The starting design is a 64-residue minibinder of two helices joined by a loop, set against a plasmid stabilization protein from Gammaproteobacteria.

Target sequence: MQIEWLGKALNNLEEEISYIANDDPETARVVLQRIHDSLVLLRDNPALGQPGRIHGTRELIVPNTRYLIPYRVKPQIQQIQILRLFHTSRKLPKRW

Starting binder: QEEEEEEEEDEEELERRIERAELMEKAFEAFIEMLDKSAKNGLSKGDFKLALKIFKKFIRKIQQ

A model of the two together, with the target as the first chain:
């Protein structure tokens, strides 16, 4: 299956990685690498995440980070849609 | 009038989507590698953030 990033998810990625880079660009790079590695695994196993807070979505916890990736599987077009990127120390909205 | 062909992927469109996804994966890997090499040479926080913004726009364009 193929990964597609929704625009909001790309904005989340830029915002979160930029925030880390303000303190430590090397940590920002490591976190970005871990996010990418998790999505490579997700591509090969779309059920890797857990059932999400929003019906019809799943949530992938990025190992060794504090990030959570809500996503949706669209089997008809062989696509996994990355919906958001959230930092888990911020309260996740029930509706997003 | 319904355009069912627009809702169903034909083999050519699926192949194009796969190729774009592979390009996106390569772009992601290349960007991370560039950041790693640039960090060793003292990439500024401002330059990091600019590069990330450009990368985001590039990924968005690939997916269009």
């Amino acid at each position: 299956m193929q990964i597609e990033w929704l625009g909001k998810a790309l904005n989340n990625l830029e915002e979160e990685i930029s925030y880390i880079a303000n303190d430590d660009p090397e940590t920002a790079r490591v976190v970005l690498q871990r996010i990418h590695d998790s999505l490579v695994l997700l591509r090969d196993n779309p059920a890797l995440g857990q059932p999400g807070r929003i019906h019809g979505t799943r949530e992938l916890i990025v190992p060794n980070t504090r990030y959570l990736i809500p996503y949706r599987v669209k089997p008809q077009i062989q696509q996994i849609q990355i919906l958001r990127l959230f930092h888990t120390s911020r309260k996740l909205p029930k509706r997003w | 009038q319904e355009e069912e062909e627009e809702e169903e992927e034909d083999e050519e469109e699926l192949e194009r989507r796969i190729e774009r996804a592979e390009l996106m994966e390569k772009a992601f890997e290349a960007f991370i590698e560039m950041l790693d090499k640039s960090a060793k040479n003292g990439l500024s926080k401002g330059d990091f953030k600019l590069a990330l913004k450009i990368f985001k726009k590039f990924i968005r364009k690939i997916q269009q």

The binder's first helix runs from the target's strands, near Q2 and W5, to the helix bearing R29, L32 and H36. Its second helix follows the target from N22 back to G7. All structures and binding outcomes here come from prediction, not from experiment. Each variant mutates the template, the best binder so far, and is compared with it.

## Positions 29 and 32

Binder E29 rests against the target's H36, and binder I32 against its L32, Q33 and H36. What does E29R/I32V do?

Computed binding goes down. R29 still meets target H36, but V32 no longer reaches it. Lost packing or the reversed charge could be responsible.

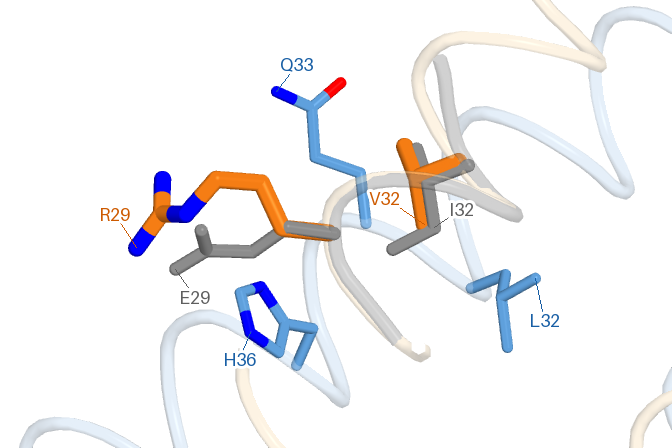
E29R/I32V beside target L32, Q33 and H36, with old side chains gray, new ones orange and target residues blue. Dashes in these pictures mark polar contacts in a single prediction; a bond that most other predictions lack is treated as absent in the text.

## Valine at 52

Binder L52 lies across the target's E14, I17 and S18. How does L52V fare?

It ranks lower. Valine keeps only target E14, and is probably too short to cover this stretch of helix.

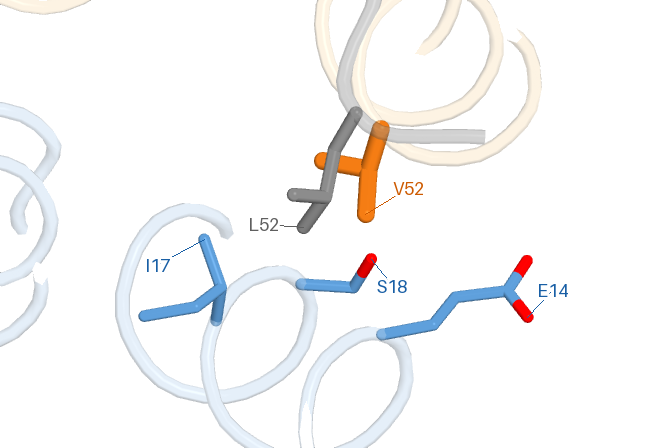
L52V with target E14, I17 and S18.

## Positions 48 and 60

Binder F48 packs against target I17, A21, P25 and A28, while R60 hydrogen-bonds to target N11 and the G7 backbone. What follows from F48N/R60M?

The pair is predicted to be neutral. N48 only grazes the target, but M60 finds target L10, and binder L35 gains packing on target A28 and L32. These gains may offset the losses.

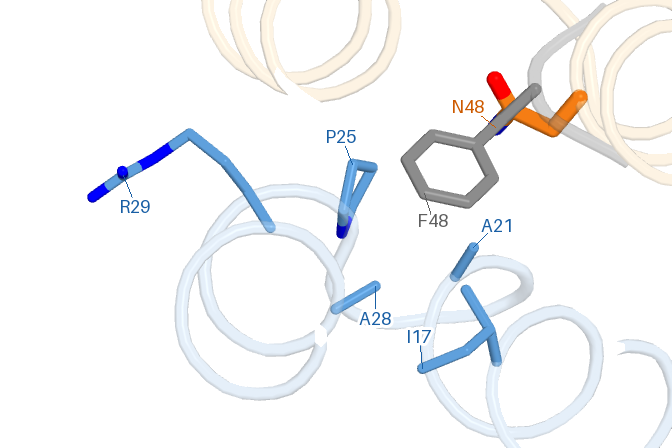
F48N with target I17, A21, P25 and A28.

## Asparagine at 35

Binder L35 leans on the target's R29. Does L35N make a difference?

It is predicted to destabilize the complex severely. Asparagine hardly reaches target R29. An arginine's stem offers nonpolar surface, which likely suits leucine better than a short amide.

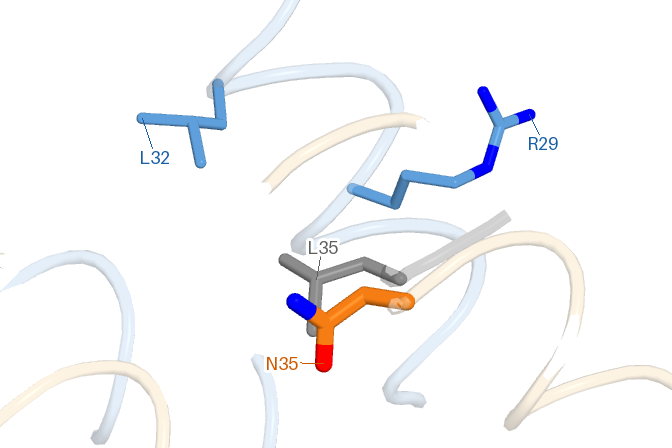
L35N with target R29 and L32.

## Serine at 32

I32S puts a hydroxyl where the binder's isoleucine meets target L32, Q33 and H36. How does that trade turn out?

The variant is predicted to bind more weakly. Serine hydrogen-bonds to target Q33, apparently too little to repay the lost packing.

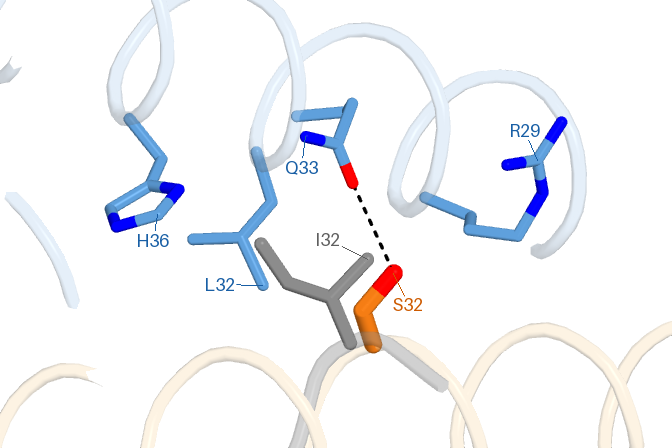
I32S with target L32, Q33 and H36.

## Isoleucine at 60

R60I replaces the binder arginine that hydrogen-bonds to target G7 and N11. What happens?

Computed binding holds steady. Isoleucine packs on target L10 instead, as methionine did, so those hydrogen bonds seem replaceable.

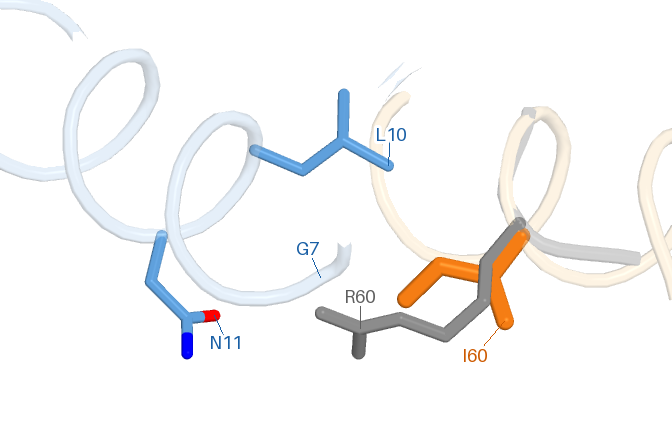
R60I with target G7, L10 and N11.

## Lysine at 18

Binder I18 only brushes the target's Q2. Would I18K matter?

Computed binding goes up, and I18K enters the template. Lysine also just brushes target Q2, and binder E25 loses its hydrogen bond to target H36, so the contacts do not explain the gain.

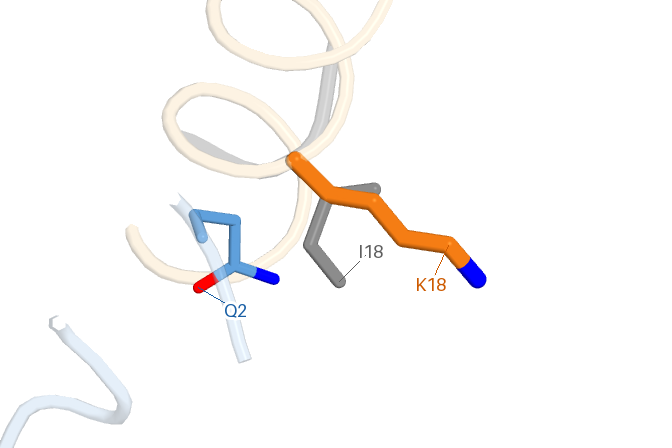
I18K with target Q2.

## Proline at 21

Binder A21, in the first helix, sits against target Q2. What comes of A21P?

It is predicted to be strongly deleterious. Proline still touches target Q2, but it lacks the backbone NH that a helix needs, so strain in the binder is the likely cause.

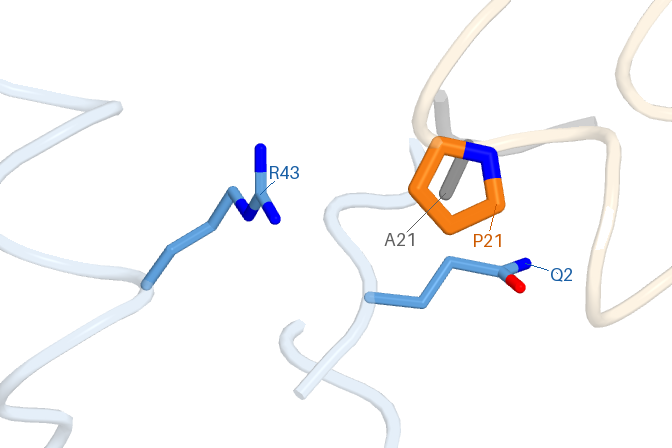
A21P with target Q2 and R43.

## Tyrosine at 28

In the template, binder F28 contacts target W5, L13 and H36. What does the added hydroxyl of F28Y bring?

The rank barely moves. Tyrosine keeps target H36, packs on L32 and hydrogen-bonds to its backbone, but leaves W5 and L13. The exchange appears roughly even.

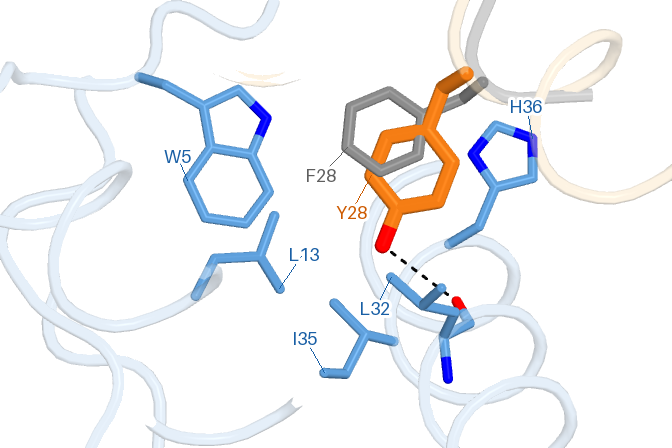
F28Y with target W5, L13, L32 and H36.

## Valine at 48

F48V replaces the binder ring that spans target I17, A21, P25 and A28. How does the complex respond?

Computed binding goes down. Valine retains target A21 and P25 but loses I17 and A28. Lost packing may contribute, though it cannot be the whole explanation, since asparagine touched even less and was tolerated alongside R60M.

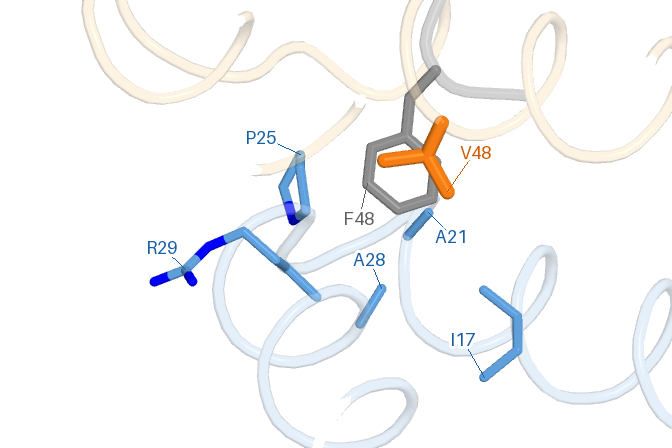
F48V with target I17, A21, P25 and A28.

## Positions 32 and 45

Binder I32 meets target L32, Q33 and H36, while K45 touches target N22 and P25 and hydrogen-bonds to the N22 backbone. Where does I32K/K45W land?

It ranks far lower. K32 hydrogen-bonds to target Q33 but leaves H36. W45 packs on target S18, A21 and N22 without the backbone bond. Either mutation, or both, could carry the cost.

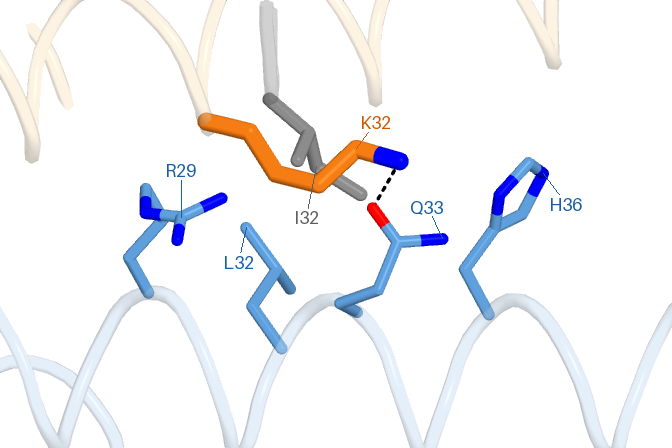
I32K with target L32, Q33 and H36.

## Positions 32 and 52

I32V/L52R alters the binder's contact with target L32, Q33 and H36, and its contact with E14, I17 and S18. What is the net effect?

It is predicted to be neutral. The binder shifts, and V32 keeps target L32 and H36. R52 leaves target I17 but forms a salt bridge with E14 and a hydrogen bond with S18, which may compensate.

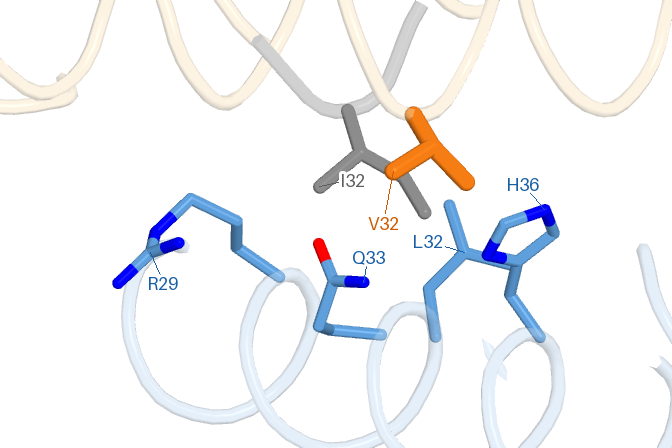
I32V with target L32, Q33 and H36.

## Phenylalanine at 52

L52F sets a ring where the binder's leucine covers target E14, I17 and S18. What is the result?

It is predicted to stabilize the complex and joins the template. F52 keeps the same partners, probably covering them more fully. The binder also shifts, with R17 gaining a salt bridge to target E4 and the K18 backbone a hydrogen bond to target Q2.

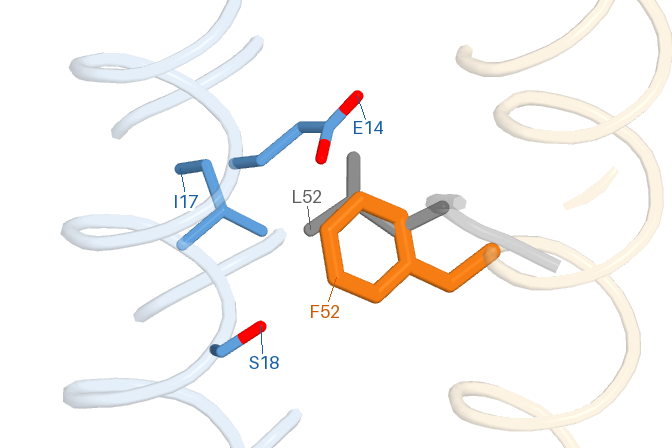
L52F with target E14, I17 and S18.

## Asparagine at 52

Binder F52 now covers target E14, I17 and S18. How does F52N compare?

Computed binding drops sharply. Asparagine hydrogen-bonds to the target's E14 backbone but loses I17 and S18. As with valine, a short side chain seems unable to span the site.

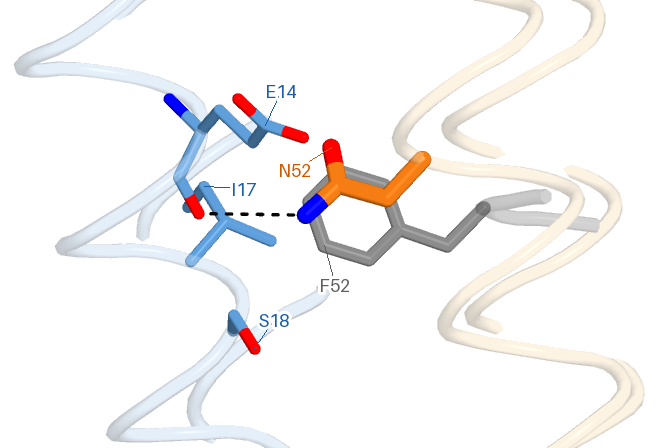
F52N with target E14, I17 and S18.

## Aspartate at 6

Binder E6, early in the first helix, makes no lasting contact with the target. What about E6D?

The ranking is essentially unchanged. Aspartate keeps the charge and likewise stays clear of the target, so there is probably little at stake.

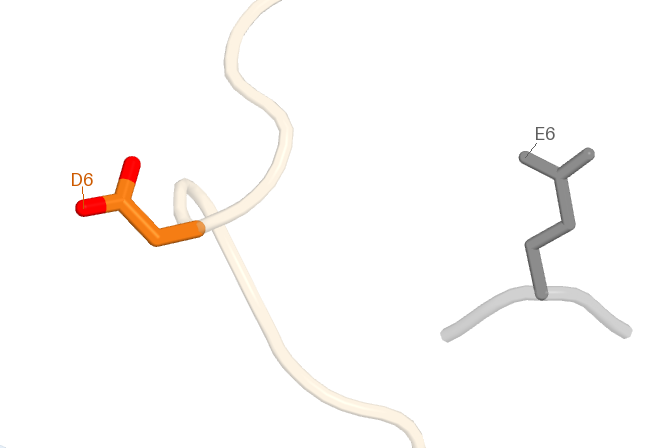
E6D, with the old binder laid onto the new pose and no target residue close enough to draw.

## Positions 24 and 63

Binder M24 packs on target W5 and L10, while Q63 now only skims target G7 and L10. What does M24Q/Q63M do?

The variant is predicted to bind more tightly and becomes the template. Q24 stays on target W5 and hydrogen-bonds to its backbone, M63 packs on target L10, and binder R20 gains a salt bridge to target E4. Neither mutation can be credited alone.

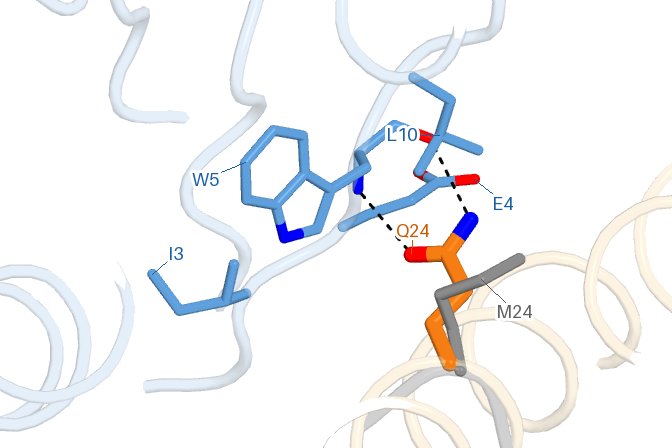
M24Q with target E4, W5 and L10.

## Tyrosine at 36

Binder D36 forms a salt bridge with the target's R29. What happens with D36Y?

The mutation is predicted to be neutral. Tyrosine scarcely touches target R29, suggesting that the salt bridge contributes little.

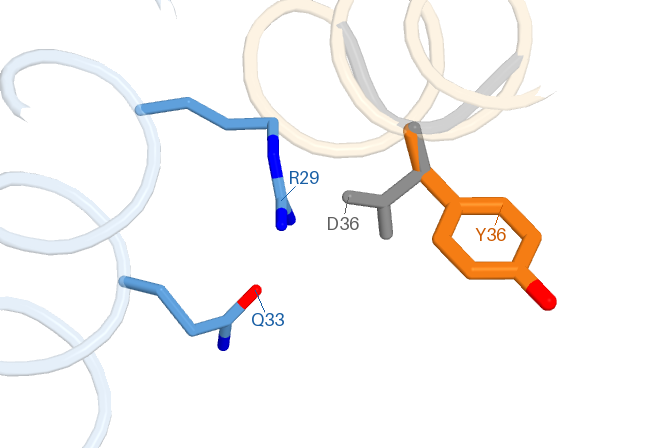
D36Y with target R29 and Q33.

## Valine at 24

Binder Q24 packs on target W5 and hydrogen-bonds to its backbone. How does Q24V fare?

Computed binding stays level, and the template keeps glutamine. Valine preserves the packing on target W5 without the hydrogen bond, so that bond appears dispensable.

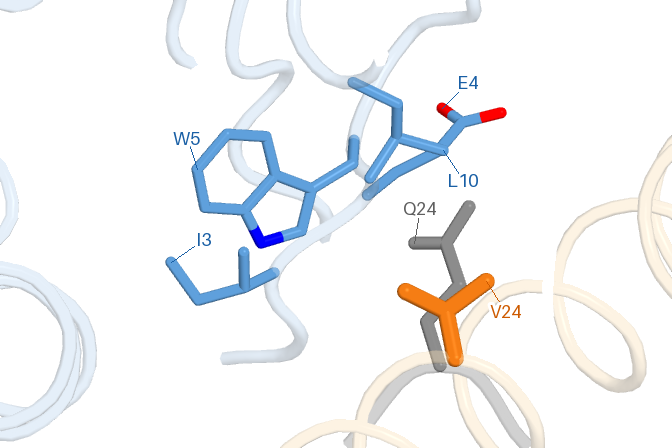
Q24V with target E4, W5 and L10.

## What the target wants

The best design carries I18K/M24Q/L52F/Q63M. It ranks far higher than the start, and its interface is predicted with confidence.

Final binder: QEEEEEEEEDEEELERRKERAELQEKAFEAFIEMLDKSAKNGLSKGDFKLAFKIFKKFIRKIMQ

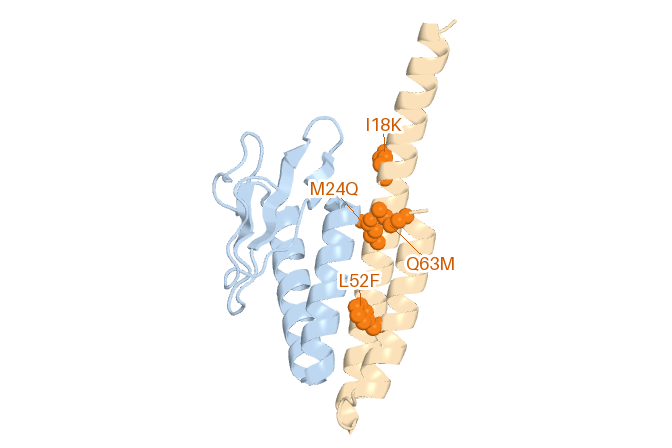
The final complex, with the target pale blue, the binder pale orange and side chains that differ from the start as orange spheres.

The predictions favor broad nonpolar coverage of the target's helices. Binder position 52 needs a large side chain over target E14, I17 and S18, with phenylalanine the best tried. They also favor leucine at binder 35 against target R29, isoleucine at 32 against target L32 and H36, and phenylalanine over valine at 48. At binder 28, either phenylalanine or tyrosine serves.

Toward the target's strands, the predictions favor lysine at binder 18, for unclear reasons, and a residue at 24 that packs on target W5. Glutamine there is favored together with methionine at 63, which meets target L10. Binder positions 6, 36 and 60 tolerate the replacements tried.

The predictions argue against proline at binder 21, short side chains at 52, asparagine at 35, serine at 32, and the pairs E29R/I32V and I32K/K45W. At 32 and 52, a short polar residue's new hydrogen bond does not appear to repay the packing it gives up.